How does a protein grip a surface where a few greasy leucines lie among lysines and glutamates? It must cover the hydrocarbon while leaving the charged groups either water or a polar partner. That is the problem posed by this largely helical site on a bacterial Xre family protein, the antitoxin component of a toxin-antitoxin system. Every structure and binding outcome here is a computed prediction, with nothing measured in the laboratory.

The target: MIKSELLRKKIDESGYKQSFIAKSIELTPCGLRLKISNKNEFKASEIMKLSELLSISKEERDLIFFD

The starting binder, a nanobody numbered sequentially along its chain: QVQLQESGGGLVQAGGSLRLSCAASGTLSNIRLMGWYRQAPGKERELVAGILSNGGTGYADSVKGRFTISRDNAKNTVYLQMNSLKPEDTAVYYCAVIERSRYDPRGFERYWGQGTQVTVSS

Predicted complex (target, then binder):
């Protein structure tokens, strides 16, 4: 559903550890890992919090999270 | 300010190919995305393909495997190679450039081309 590789690249570019990102958007590290791997879906609120944390524009969200 | 010049659209038979280009001119300081949207009559504008500042590419499922986006950083130009075209690909294609705002560190500036018509006949 999401473009996992693009999201992973954004996370790598940010320099934040996944555990910090998970805490910042109110997920466990396991919960975040499952969503990044398309095992569970992101909620809209999680996408918006992630976008704020990682400075992801609407157009980049369209590319990463929607088809 | 950024200005976008699109070219490469036209009329083509189903199964054919077209290559769109979009040259960006002006001061580009912090590009986050270069890409293509399209809008068919009576439909909402939709994402087709994009290339991120880190080189990552993404495609709408409807075009995956048929379209390829690429970028020439020296010319600030993005290309969309469209192969195996279908009548459903008929739309106005818009180049988009998204950069980080110089005035608001959490904001973005959005630049759009005027659009180029792609028509695929059966």
């Amino acid at each position: 559903m999401i473009k996992s590789e693009l999201l992973r690249k954004k996370i790598d570019e940010s320099g934040y550890k996944q555990s910090f990102i998970a805490k910042s958007i109110e997920l466990t590290p396991c919960g975040l890992r499952l969503k990044i791997s398309n095992k569970n879906e992101f909620k809209a609120s999680e996408i918006m919090k992630l976008s704020e944390l990682l400075s992801i524009s609407k157009e980049e969200r369209d590319l990463i999270f929607f088809d | 300010q950024v200005q976008l010049q699109e070219s490469g659209g036209g009329l083509v038979q189903a199964g054919g190919s077209l290559r769109l280009s979009c040259a960006a001119s002006g001061t580009l300081s912090n590009i986050r995305l270069m890409g293509w949207y399209r809008q068919a009559p009576g439909k909402e504008r939709e994402l087709v393909a994009g290339i991120l500042s880190n080189g990552g590419t993404g495609y709408a499922d409807s075009v995956k495997g048929r379209f390829t986006i690429s970028r020439d950083n020296a010319k600030n130009t993005v290309y969309l190679q469209m192969n195996s075209l279908k009548p459903e690909d008929t739309a106005v294609y818009y180049c988009a450039v998204i950069e980080r705002s110089r005035y608001d560190p959490r904001g973005f500036e959005r630049y759009w081309g005027q659009g180029t018509q792609v028509t695929v006949s059966s």

What does one added methyl group do, with G50A in the binder's CDR2? Predicted affinity falls steeply. Gly50 only grazes target Leu63, and the alanine mutant cannot be placed reliably on the target. There may be no room here for a side chain.

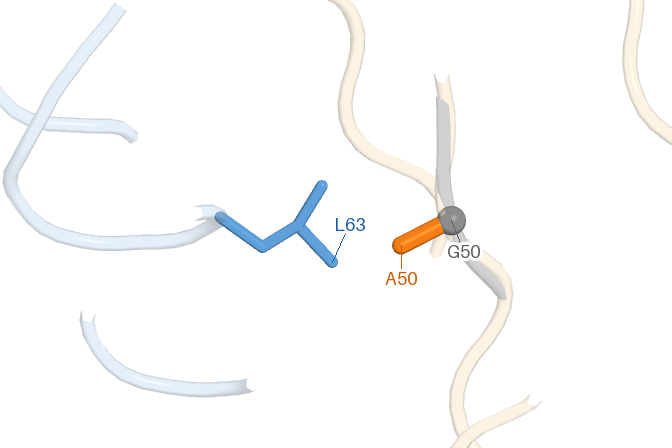
G50A overlaid on the earlier pose beside target Leu63, with the old residue gray, the new one orange and the target blue. Each close-up shows one of several predicted models, with close polar atoms joined by dashes; the text follows the consensus of the predictions, so the two can differ.

How does another CDR2 glycine respond, in G58L? This mutant is expected to be a much weaker binder. Gly58 lies at the edge of target Leu6 and Leu63. Leucine would suit them chemically, but no dependable complex emerges, which suggests that its bulk is the obstacle.

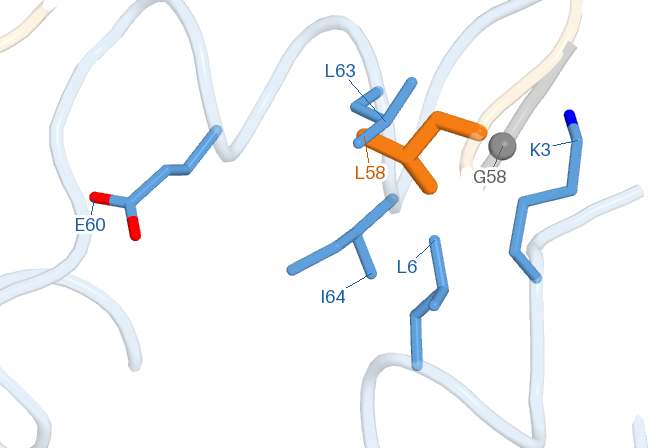
G58L overlaid near target Lys3, Leu6 and Leu63.

What about a positive charge in CDR1, through L33R? The swap is computed to be strongly unfavorable. Leu33 rests against target Glu59, Glu60 and Leu63. Arginine could pair with the acids, yet its placement is uncertain. Perhaps this position needs to cover their hydrocarbon stems and the neighboring leucine.

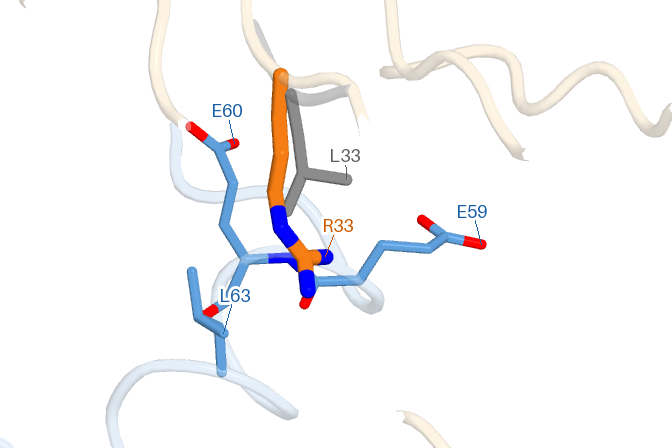
L33R overlaid near target Glu59, Glu60 and Leu63.

How does N54Q+T57V+Y59W+R110L fare? It is predicted to diminish binding greatly. In the starting design, Asn54 leans on target Lys9, Thr57 brushes target Leu6, Tyr59 skims target Lys3 and Leu63, and Arg110 forms a salt bridge with target Glu59. The mutant has no trustworthy pose, and no single swap can be blamed.

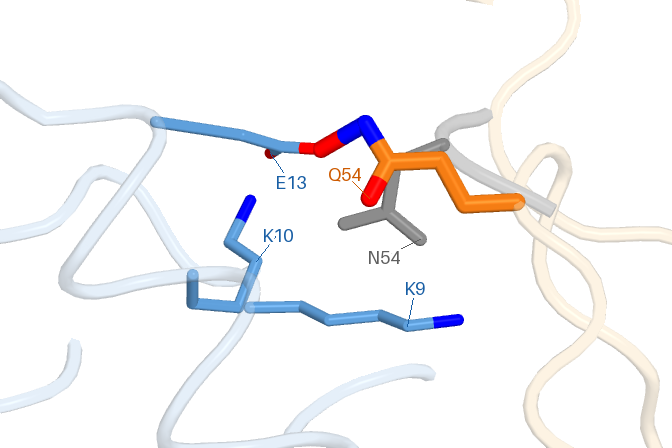
N54Q with target Lys9, Lys10 and Glu13.

Does exchanging isomers matter, as in I98L in CDR3? Predicted affinity falls sharply. Ile98 sits against target Glu59, while the leucine mutant finds no clear docking position. Size and greasiness hardly change, so the position of the side chain's branch probably matters.

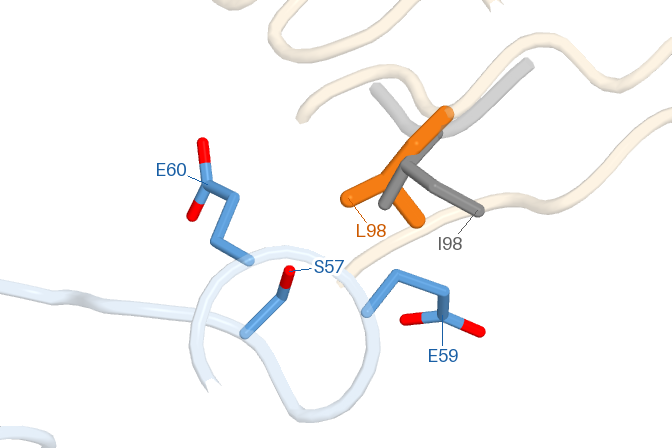
I98L with target Ser57, Glu59 and Glu60.

And trading one positive residue for another, with R32K in CDR1? This is computed to be unfavorable, though less severely. Arg32 forms a salt bridge with target Glu60 and a hydrogen bond to the backbone of target Ser55, despite the like charge of target Lys10 nearby. Lysine's contacts are unresolved, but charge alone seems insufficient, and hydrogen-bond geometry may count for more.

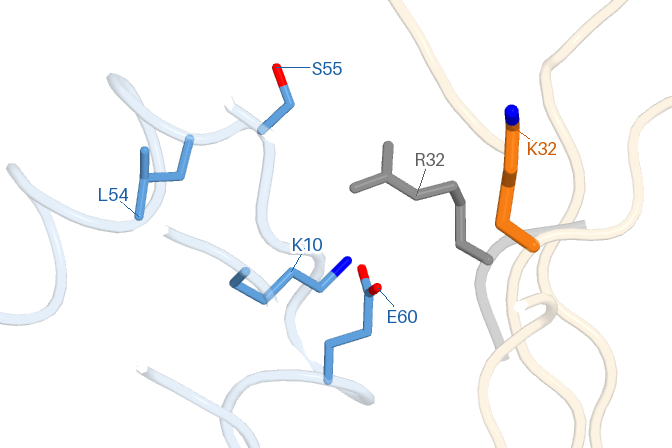
R32K overlaid near target Lys10, Ser55 and Glu60.

What follows from L33I+L52M+T57L+R100D? A far weaker binder is expected. Beyond Leu33 and Thr57, this alters Leu52, which nestles against target Leu6 and Leu63, and Arg100, which hydrogen-bonds to target Ser55. Without a credible new pose, altered packing cannot be separated from reversed charge.

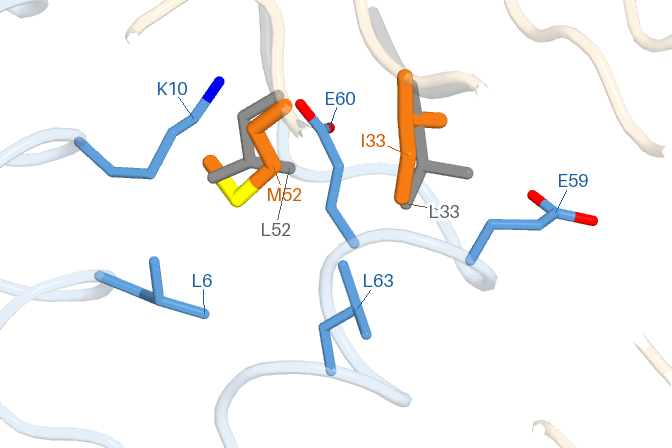
L33I+L52M with target Leu6, Glu59, Glu60 and Leu63.

Suppose position 33 takes an aromatic ring, in L33F? Predicted affinity rises, and this becomes the best design so far. Phe33 meets the same target residues as leucine did, Glu59, Glu60 and Leu63, and its broad face plausibly covers them more fully. The gain comes even though binder Arg100 loses its hydrogen bond to target Ser55.

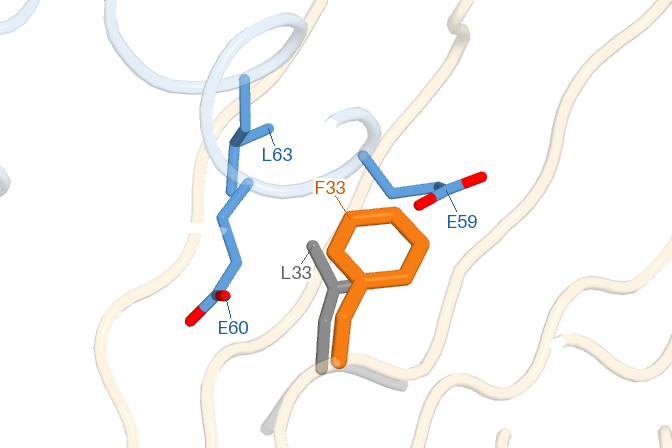
L33F with target Glu59, Glu60 and Leu63.

With Phe33 carried forward, what does G58Y do? It is predicted to diminish binding severely. Gly58 lightly touches target Lys3, Leu6 and Leu63, and tyrosine leaves the binding arrangement undefined. As with leucine here, a large side chain probably prevents close approach.

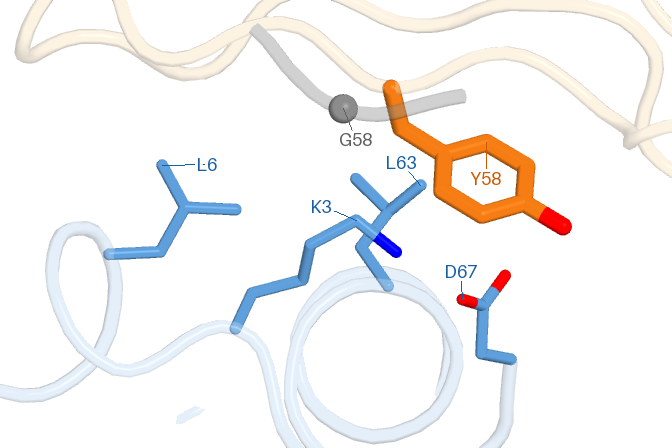
G58Y with target Lys3, Leu6, Leu63 and Asp67.

How about a polar ring in CDR3, with I98H? The swap is computed to be highly unfavorable. Isoleucine's contact with target Glu59 gives way to no reliable model. Histidine could in principle hydrogen-bond to a glutamate, but like leucine it lacks a branch next to the backbone, which may matter more.

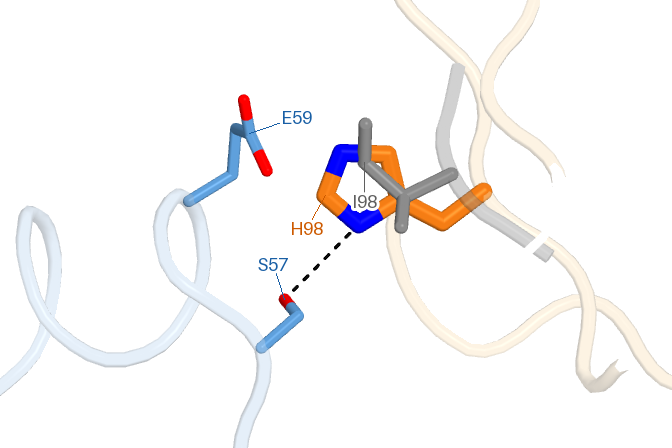
I98H with target Ser57 and Glu59.

What happens when F33A shortens the CDR1 side chain? Predicted affinity falls a long way. Phe33 spans target Glu59, Glu60 and Leu63, whereas the mutant has no settled position. A methyl group is presumably too small to cover that patch.

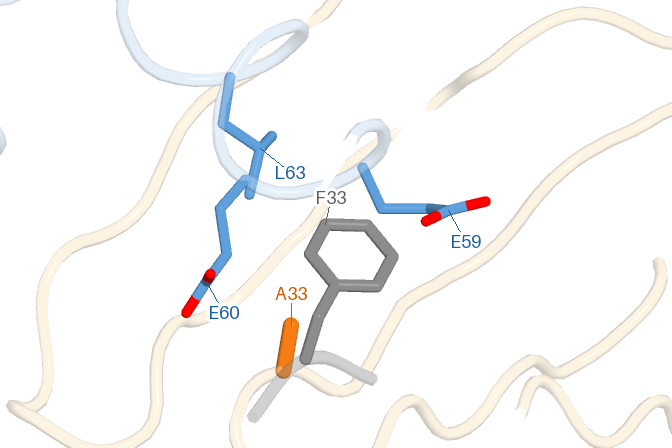
F33A with target Glu59, Glu60 and Leu63.

Where does R32D+G50M+L52Y+R110K lead? The mutant is expected to be a much weaker binder. An acid replaces the partner of target Glu60, lysine replaces that of target Glu59, and two larger side chains arrive near target Leu63. Repulsion and crowding are both plausible, but the modelled complex is too uncertain to distinguish them.

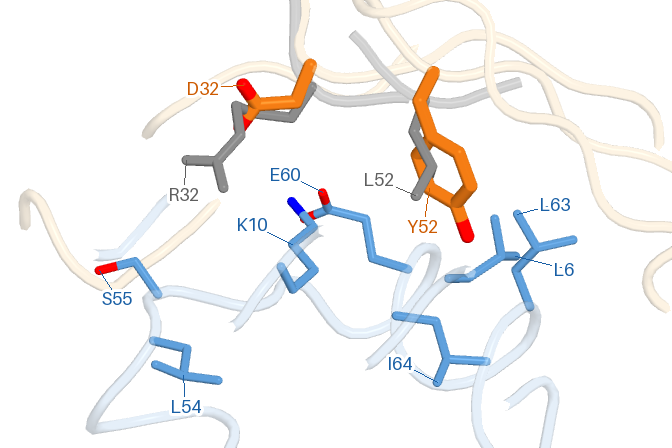
R32D+L52Y overlaid near target Leu6, Lys10, Glu60 and Leu63.

What of G56E+G58W+F108S+R110E? The set is predicted to diminish binding drastically. It enlarges two glycines that skirt target Leu6, removes the Phe108 ring from target Ile56 and Ser57, and reverses the charge facing target Glu59. Any of these could contribute, and the new contacts cannot be established.

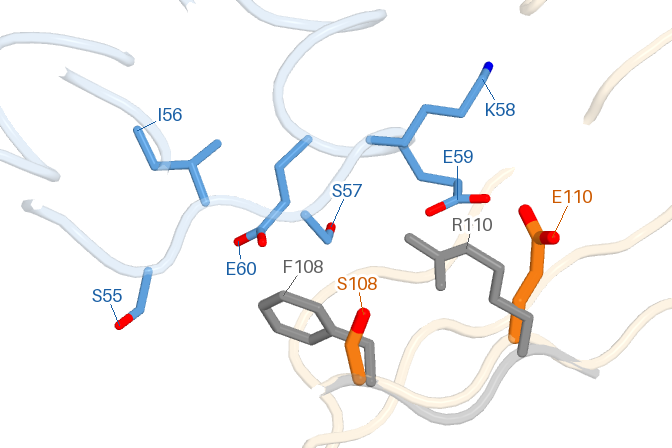
F108S+R110E overlaid near target Ile56, Ser57 and Glu59.

How does F33R+N54E+R100H+R110Y compare? Predicted affinity falls heavily. The Phe33 ring goes, along with Asn54's hydrogen bond to target Glu13, Arg100's faint contact with target Ser55 and Arg110's salt bridge. No convincing pose results. Arginine at 33 is a suspect, given its earlier effect alone, but this mutant does not isolate it.

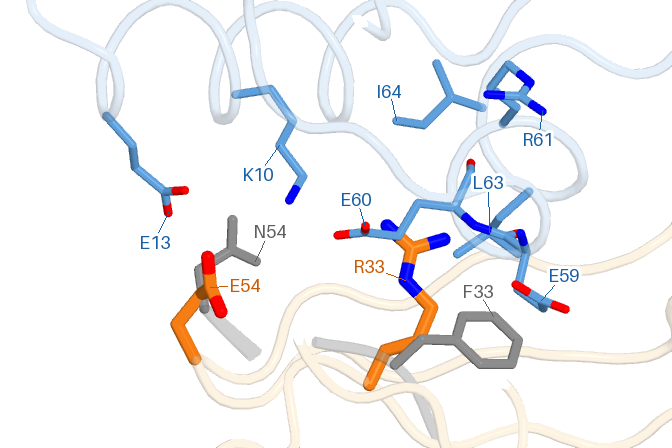
F33R+N54E overlaid near target Lys10, Glu13, Glu60 and Leu63.

What does a neutral amide offer, in F33N? It is computed to be very unfavorable. The ring's packing against target Glu59, Glu60 and Leu63 has no discernible replacement. Taken with the alanine and arginine mutants, this suggests that position 33 needs both bulk and nonpolar character.

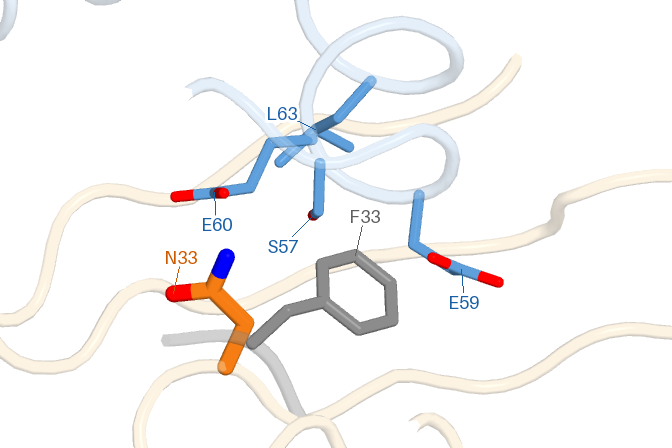
F33N with target Ser57, Glu59, Glu60 and Leu63.

What if CDR2 is reshaped by G50A+L52V+T57I+Y59M? A far weaker binder is expected. Leu52, lying against target Leu6, Glu60 and Leu63, is shortened, and three glancing contacts change with it. The mutant cannot be positioned with confidence. G50A was costly alone, so the other swaps are hard to judge.

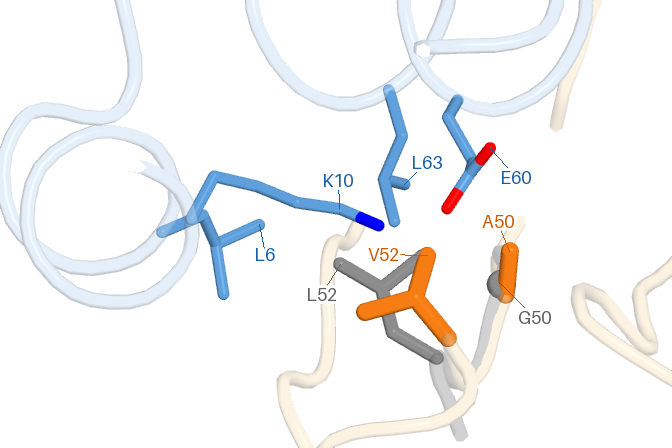
G50A+L52V overlaid near target Leu6, Lys10, Glu60 and Leu63.

What does removing one carbon do, in I98V? It is predicted to boost binding, and Val98 joins Phe33 in the best design so far. Valine keeps the contact with target Glu59. Elsewhere, binder Arg100 regains its hydrogen bond to target Ser55, while Phe33 stops packing against target Glu60. Valine and isoleucine both branch at the beta carbon, unlike leucine and histidine, so a compact beta-branched shape seems to fit.

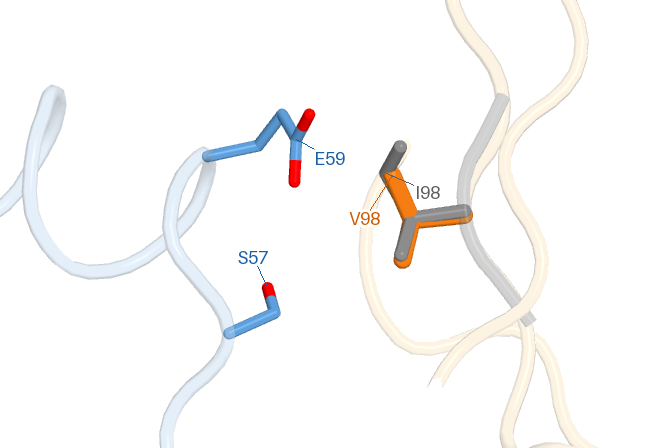
I98V with target Ser57 and Glu59.

And what comes of R32N+L52I+N54E+R110A? Predicted affinity rises sharply, and all four swaps are kept. Asn32 replaces arginine's salt bridge and backbone bond with hydrogen bonds to target Ser57 and Glu60, removing a positive charge beside target Lys10. Ile52 stays against target Leu6 and Glu60 but exchanges Leu63 for Lys10. Glu54 gives up the hydrogen bond to target Glu13 and forms a salt bridge with target Lys10, although the like charge of target Glu60 is close.

Ala110 scarcely reaches target Glu59, so the old salt bridge is dispensable in this setting. Meanwhile, binder Ser53 gains hydrogen bonds to target Lys10 and Glu60, and binder Phe33 settles back against that glutamate. A better polar match around these two target residues is a reasonable explanation, but the credit belongs to the swaps together.

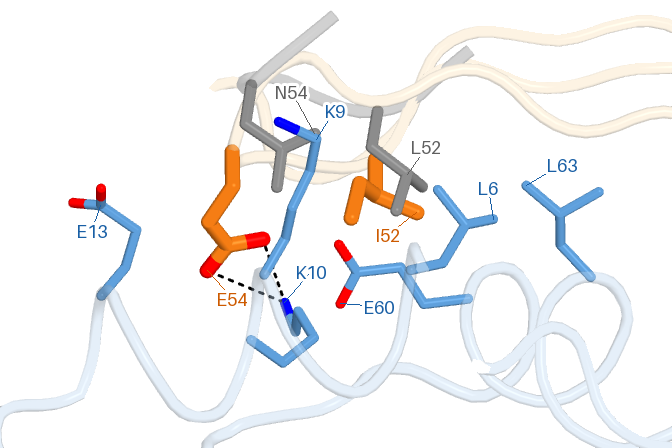
L52I+N54E with target Leu6, Lys9, Lys10, Glu13 and Glu60.

That mutant is the best design overall. It carries R32N+L33F+L52I+N54E+I98V+R110A, has a confidently modelled interface, and is expected to be a much stronger binder than the starting nanobody.

Its sequence: QVQLQESGGGLVQAGGSLRLSCAASGTLSNINFMGWYRQAPGKERELVAGIISEGGTGYADSVKGRFTISRDNAKNTVYLQMNSLKPEDTAVYYCAVVERSRYDPRGFEAYWGQGTQVTVSS

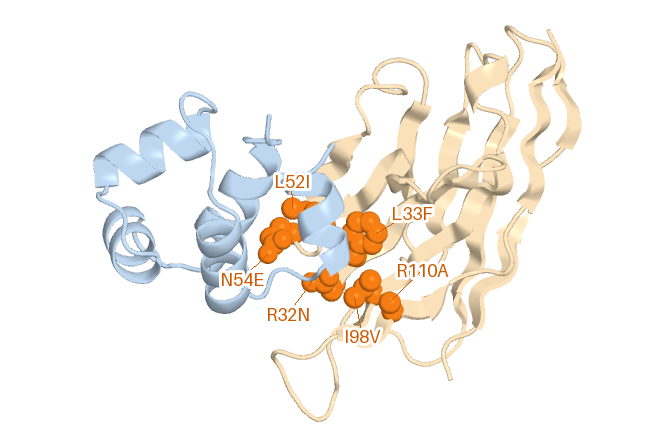
The whole final complex, with the target pale blue, the binder pale orange and side chains that differ from the start as orange spheres.

So what does this target want from a binder? The predictions favor a nonpolar center: an aromatic ring at binder position 33 over target Glu59, Glu60 and Leu63, a small beta-branched residue at 98 against target Glu59, and an aliphatic one at 52 beside target Leu6. Around it they favor, as a group, a neutral amide at 32, serine at 53 and an acid at 54, which between them engage target Lys10, Ser57 and Glu60.

Unchanged residues complete the modelled interface, though none is tested alone. Binder Phe108 covers target Ser55 through Ser57, Arg106 pairs with target Glu52, the Tyr59 backbone bonds to target Lys3, and framework Tyr37 and Leu47 meet target Asp62.

The predictions disfavor enlarging the binder's Gly50 or Gly58, putting a small, polar or charged residue at 33, and using leucine or histidine at 98. Nor do they simply reward placing positive charges opposite the target's glutamates: the favored design meets Glu59 and Glu60 with close packing and neutral hydrogen-bond partners.